# An antibody Fv against Immunity protein 8, side chain by side chain

The starting design is an antibody Fv that sits over a strand and neighboring loops of Immunity protein 8 from Bacillales. All structures and binding effects described here are computed, not measured.

Target: MLVIKALTNIHEDWGESFEDFCIYYQLDVGLEGVEGASDMFSFEVISPARLNNVIEDIEIGRGYLIMKDYDQNKVEQTVKRLVEMSREEDLDDALKNLSKYFRWDMDN

Starting design: VH: QVQLQESGPGLVKPSETLSLTCTVSGFSVNRAIIHWVRQAPGKGLEWLGVIRSKRNIRYNTPFTSRLTISVDTSKNQFSLKLSSVTAADTAVYYCARHYDSSLAHWGQGTLVTVSS VL: EIVLTQSPDFQSVTPKEKVTITCRASQSVGNYLHWYQQKPDQSPKLLIKHASELVSGIPSRFSGSGSGTDFTLTINSLEAEDAATYYCQQSFNHKSTFGQGTKLEIK

Numbering is sequential along each chain. Antibody residues carry a VH or VL label, and unlabeled residues belong to the target.

VH Ile33 lies against the target's Trp14, Ser17 and Phe18, while VH His98 hydrogen-bonds to the backbone of Trp14 and Gly15. Around them, VH arginines form salt bridges with Glu12, Glu16, Glu19 and Asp69. VL Tyr32 and VL Phe92 meet the strand around His11.

## The CDR3 loops along the strand

The first variant carries VH Ser101Met, and predicted affinity increases. Serine only grazes Asp13 and Trp14, whereas methionine rests against both, probably because its longer, flexible side chain fills spare room. Although VH Arg31 loses its packing with Phe18 and VL Phe92 its backbone bond with Glu12, this becomes the baseline, the best design so far.

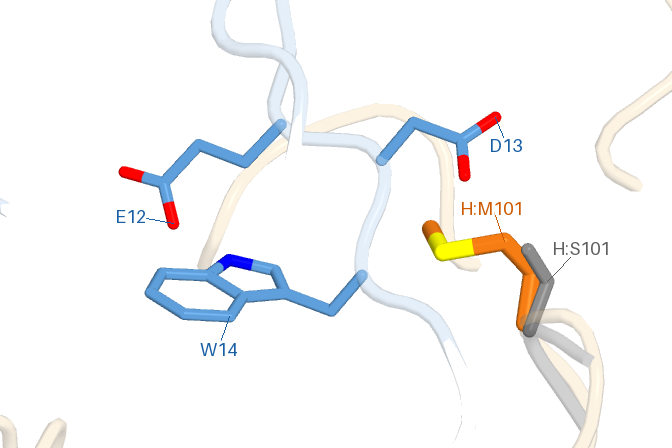
VH Ser101Met, with the old side chain gray, the new one orange, and target Glu12, Asp13 and Trp14 blue. Throughout, dashed lines are the polar contacts of just the one model drawn; the text follows the consensus of the predictions, so the two can differ.

With VH His98Glu, predicted affinity is essentially unchanged, so the baseline stays. Glutamate gives up histidine's hydrogen bonds to Trp14 and Gly15. New bonds from VH Tyr99 to Glu16 and from the VH Asp100 backbone to Gly15 may compensate.

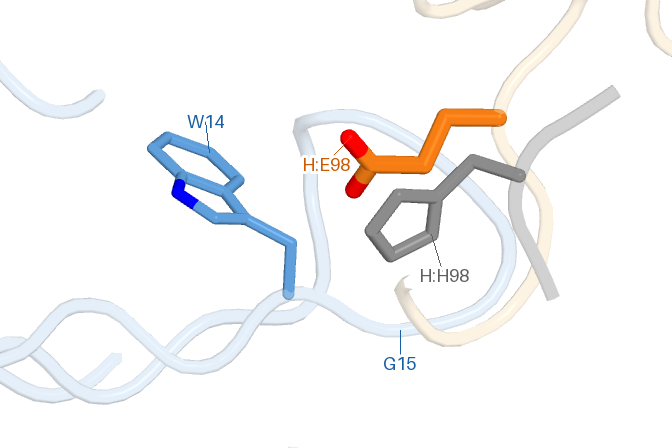
VH His98Glu beside target Trp14 and Gly15.

VL His94Arg is computed to be neutral and is not kept. Histidine touches Glu12, while arginine lies against Asn9, apparently an even trade.

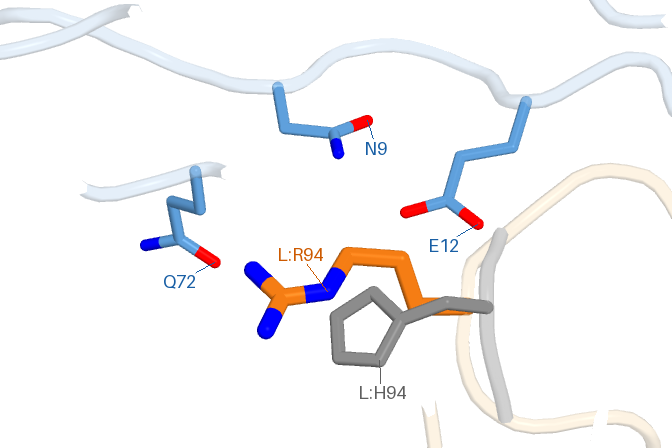
VL His94Arg with target Asn9, Glu12 and Gln72.

## Around the rings of Trp14 and Phe18

VH Ile33Trp decreases predicted affinity sharply and is dropped. Isoleucine fits against Trp14, Ser17 and Phe18, but the variant cannot be placed reliably on the target. A bulky indole may simply not fit here.

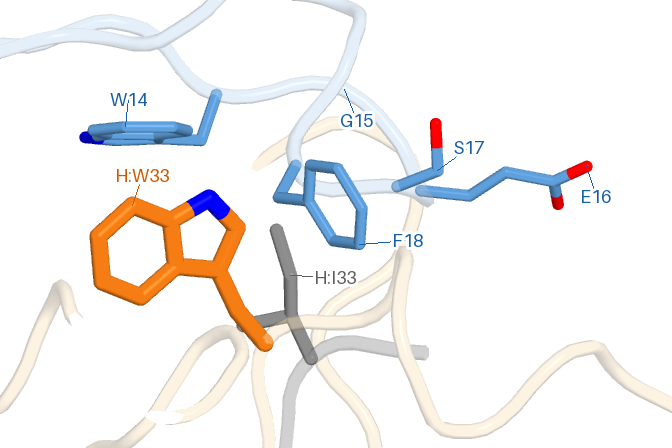
VH Ile33Trp laid onto the earlier design's pose, with target Trp14 through Phe18.

Pairing VH Ser53Lys with VH Met101Asp gives a variant far inferior by the score, and neither substitution is kept. The old residues touch Phe18 and the Asp13–Trp14 pair, respectively; the new ones have no dependable modelled position. Aspartate near acidic Asp13 could be repelled, but the lysine may also be responsible.

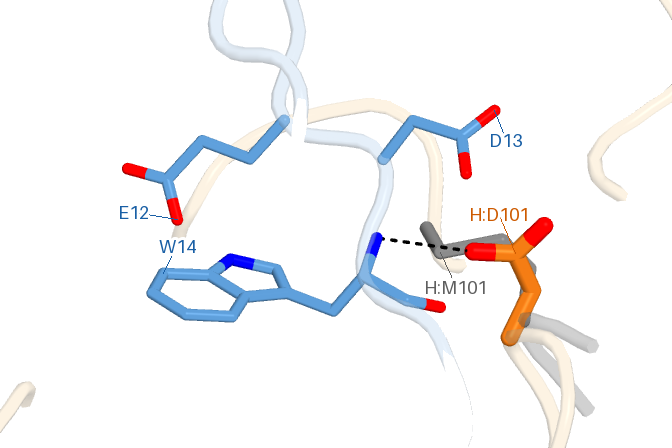
VH Met101Asp near target Glu12, Asp13 and Trp14.

VH Asn56Val leaves predicted affinity about level. Valine keeps the Trp14 contact and adds Tyr70, while VH Arg55 settles against Asp71. The extra contact brings no clear computed benefit, so asparagine stays.

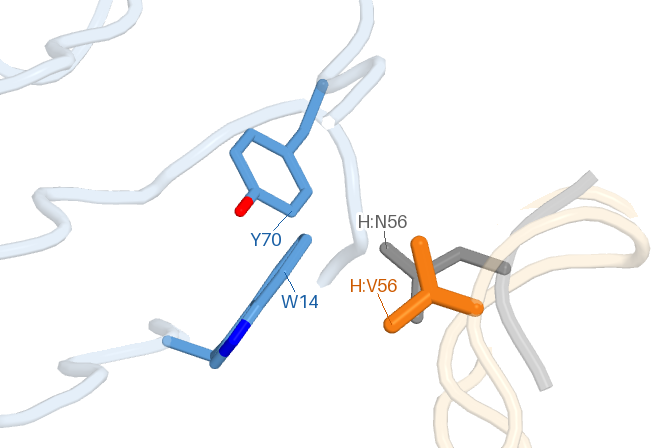
VH Asn56Val with target Trp14 and Tyr70.

Together, VH Arg52Asn and VH Tyr99Thr are computed to be highly unfavorable, and both are discarded. In the baseline, the arginine pairs with Glu12 and leans on Trp14, and the tyrosine touches Glu16. Shorter side chains may forfeit this support, though the variant yields no trustworthy structure to check.

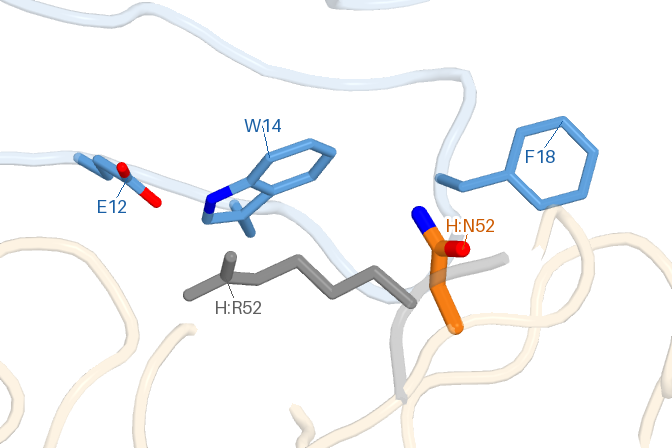
VH Arg52Asn laid onto the earlier design's pose, with target Glu12, Trp14 and Phe18.

Predicted affinity increases with VH Arg31Thr, which joins the baseline. Threonine preserves the backbone hydrogen bond with Phe18, still touches Glu19 and adds Ser17. The Glu19 salt bridge disappears, as does the contact between VL His94 and Glu12. A compact fit seems to matter more here than charge pairing.

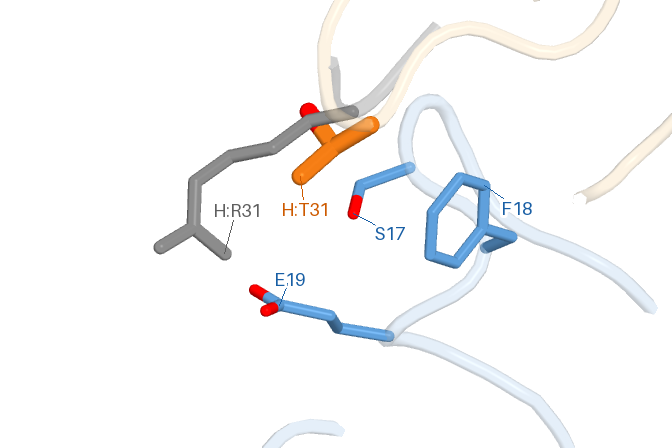
VH Arg31Thr beside target Ser17, Phe18 and Glu19.

The variant combining VH Arg52Ile and VL Ser91Tyr is superior by the score and becomes the baseline. Isoleucine gives up the Glu12 salt bridge but touches Phe18 as well as Trp14, a natural setting for a hydrophobic side chain. The tyrosine only brushes His11, much as serine brushes His11 and Glu12. Elsewhere, VH Thr31 reaches Phe18, and VH Asn56 and VH Asp100 gain bonds to the backbones of Tyr70 and Gly15. The contacts hint at isoleucine, but neither substitution is tested alone.

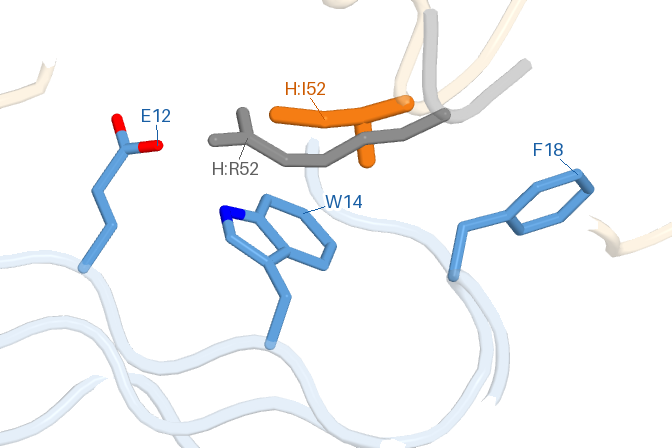
VH Arg52Ile with target Glu12, Trp14 and Phe18.

## The VH loops from Asp13 to Glu19

VH Met101Ser restores the original residue, and predicted affinity decreases. Packing against Asp13 and Trp14 dwindles to a faint touch on Trp14, and VH Asp100 loses its Gly15 bond. VL Phe92 regains its backbone bond with Glu12, apparently too little to compensate. Methionine stays.

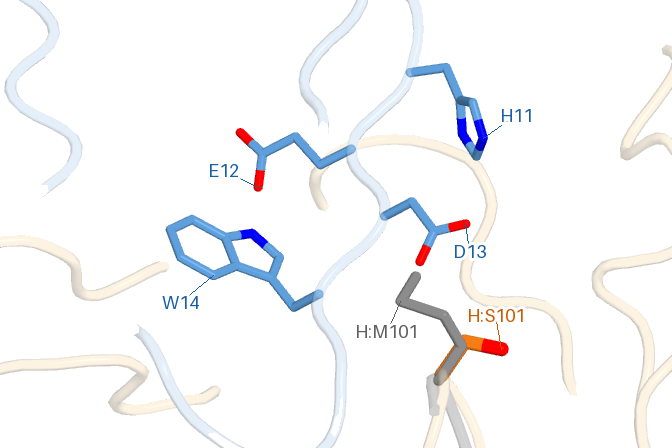
VH Met101Ser alongside target His11 through Trp14.

VH Ser53Asn with VL Asn93Gly is computed to be favorable, and both enter the baseline. The new asparagine lies against Phe18 just as serine does, and VL position 93 makes no lasting target contact either way. VH Asp100 gains contact with Gly15 and a bond to the Glu16 backbone, while VL His94 loses contact with Glu12. The contacts do not reveal which substitution helps.

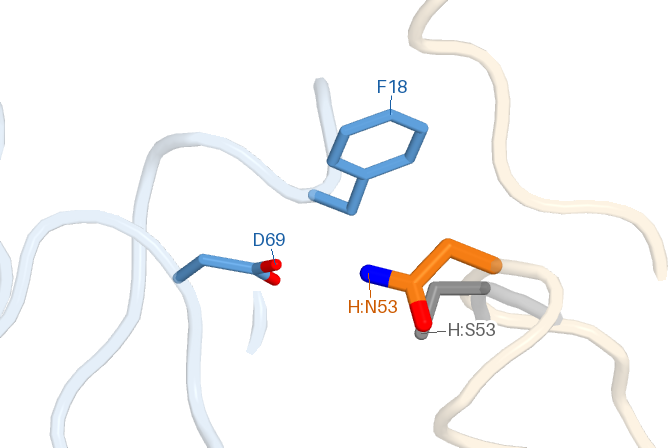
VH Ser53Asn near target Phe18 and Asp69.

VH Met101Asn is inferior by the score and is set aside. Asparagine replaces methionine's packing with hydrogen bonds to the Glu12 and Trp14 backbone, while VH Asp100 lets go of Gly15 and Glu16. The new bonds may not repay the cost of removing water from a polar amide.

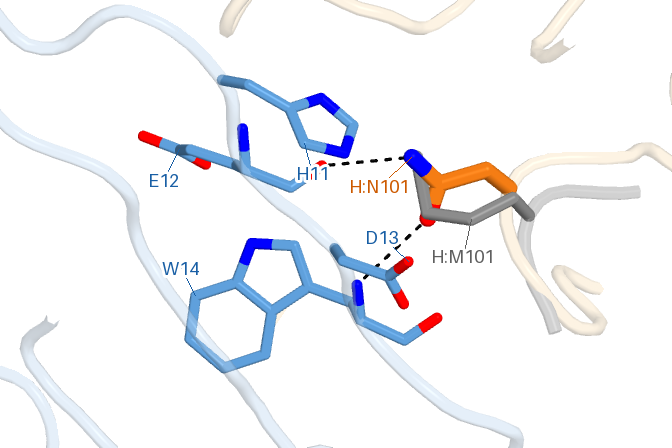
VH Met101Asn alongside target His11 through Trp14.

Combining VH Thr31Ser and VH Tyr99His makes little difference to predicted affinity, so the baseline holds. Serine retains the Phe18 interactions but no longer touches Glu19. Histidine stays against Glu16 and adds a hydrogen bond to it. VH Asp100 exchanges its earlier contacts for a bond from its own backbone to Glu16, so gains and losses may cancel.

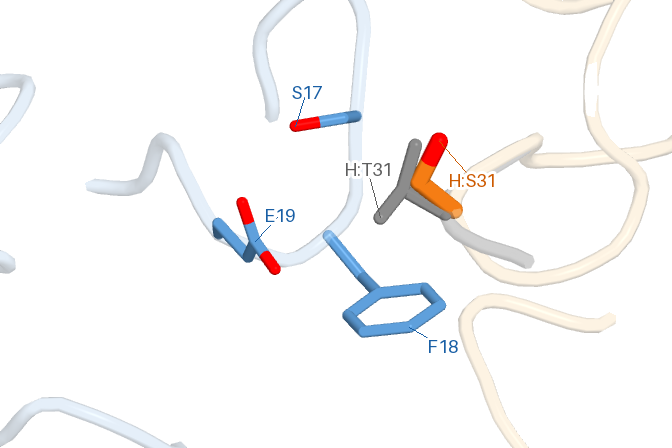
VH Thr31Ser with target Ser17, Phe18 and Glu19.

With VH Asn30Met and VH His98Trp, predicted affinity decreases steeply, and neither is retained. VH position 30 hardly reaches Phe18 before or after. Tryptophan keeps the bond to the Trp14 backbone but loses histidine's Gly15 bond and Trp14 packing. VH Asp100 also disengages, although VL Gly93 gains bonds to His11 and Glu12. The larger ring may distort CDR-H3, but its effect is not isolated.

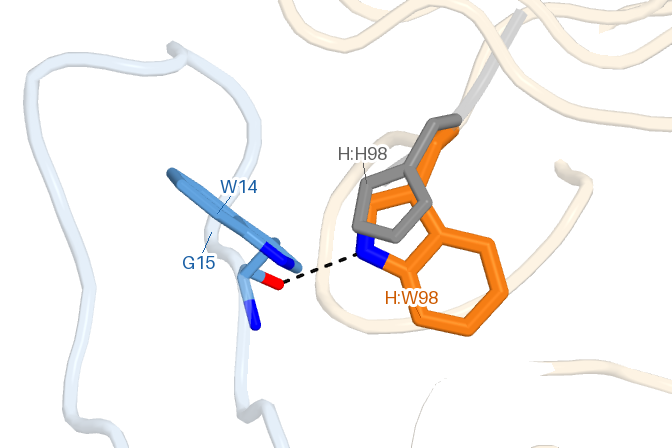
VH His98Trp beside target Trp14 and Gly15.

VH Met101Thr is computed to be unfavorable, leaving methionine in place. Threonine only skims Asp13 and Trp14, and VH Asp100 again loses hold of Gly15. Like serine and asparagine, it probably lacks the nonpolar reach this site favors.

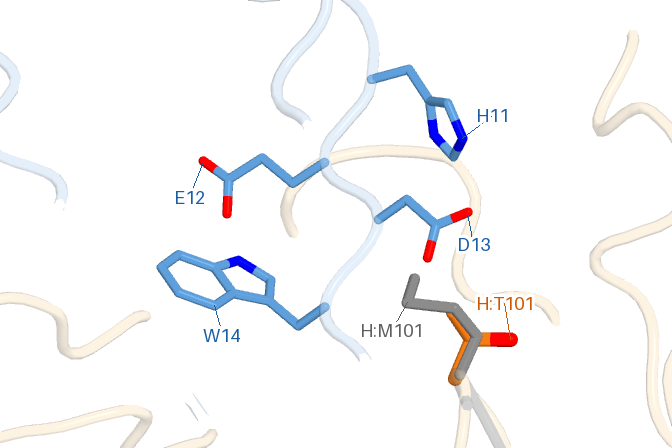
VH Met101Thr alongside target His11 through Trp14.

The VH Asn53Val variant is far inferior by the score and is not adopted. Valine scarcely meets Phe18, where asparagine sits snugly. VH Ile33 also loses Phe18, VH Thr31 loses Glu19, and VH Arg55 shifts its packing from Asp71 to Phe18. Branching close to the backbone may unsettle the loops, outweighing any advantage of hydrophobicity.

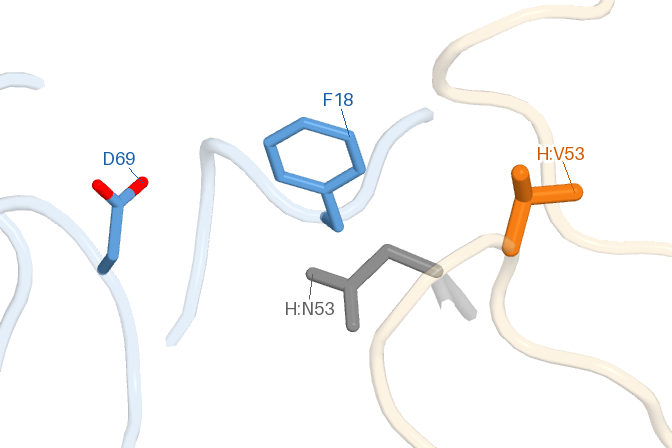
VH Asn53Val near target Phe18 and Asp69.

VH Ile33Tyr brings a large decrease in predicted affinity, so isoleucine remains. Tyrosine keeps the old contacts, adds Glu16 and hydrogen-bonds to the Ser17 and Phe18 backbone. However, VH Thr31 loses its backbone bond with Phe18 and its contacts with Phe18 and Glu19. As with tryptophan, size is a plausible problem: the ring may make its contacts at a neighbor's expense.

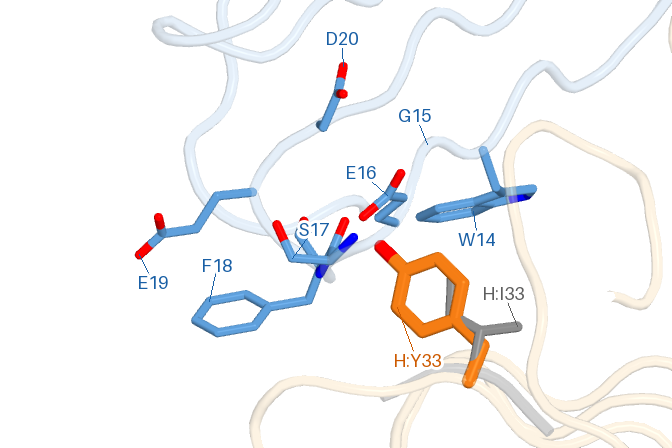
VH Ile33Tyr with target Trp14 through Asp20.

## The whole interface

The best design overall carries VH Arg31Thr, Arg52Ile, Ser53Asn and Ser101Met, plus VL Ser91Tyr and Asn93Gly. Its predicted affinity is far above that of the start, and its interface is modelled with confidence.

Final design: VH: QVQLQESGPGLVKPSETLSLTCTVSGFSVNTAIIHWVRQAPGKGLEWLGVIINKRNIRYNTPFTSRLTISVDTSKNQFSLKLSSVTAADTAVYYCARHYDMSLAHWGQGTLVTVSS VL: EIVLTQSPDFQSVTPKEKVTITCRASQSVGNYLHWYQQKPDQSPKLLIKHASELVSGIPSRFSGSGSGTDFTLTINSLEAEDAATYYCQQYFGHKSTFGQGTKLEIK

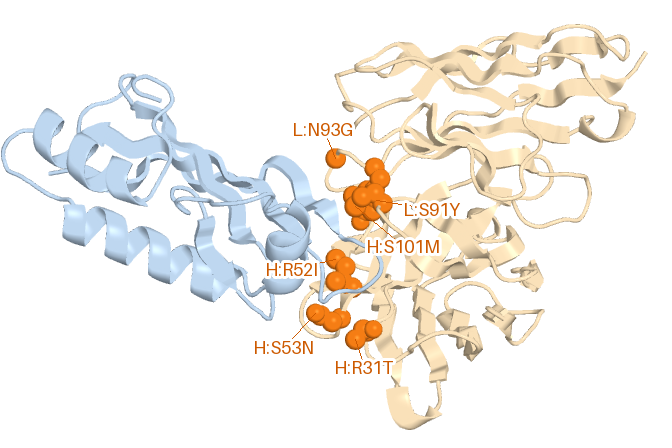
The final complex, with the target pale blue, the binder pale orange and side chains that differ from the start as orange spheres.

The predictions favor a binder that surrounds Trp14 and Phe18 with medium-sized nonpolar side chains. The clearest cases are VH Met101, which beats shorter polar residues, and VH Ile33, which beats large aromatics. VH Ile52 fits the pattern, though it arrives with a second substitution. Beside Phe18, compact polar residues do well: threonine at VH 31, with its backbone bond intact, and asparagine at VH 53.

In the final model, VH His98 and VH Asp100 hydrogen-bond to the backbone from Trp14 to Glu16, and aromatic VL Tyr32 and VL Phe92 cover His11. VH Arg55 and VH Arg58 supply salt bridges, though neither is varied. Acidic as this surface is, the arginines at VH 31 and 52 appear replaceable.

The computed results argue against large rings at VH 33, valine at VH 53 and short polar residues at VH 101, and they suggest caution with tryptophan at VH 98. Added contacts alone do not ensure higher predicted affinity, especially when neighboring residues lose their hold on the target's backbone.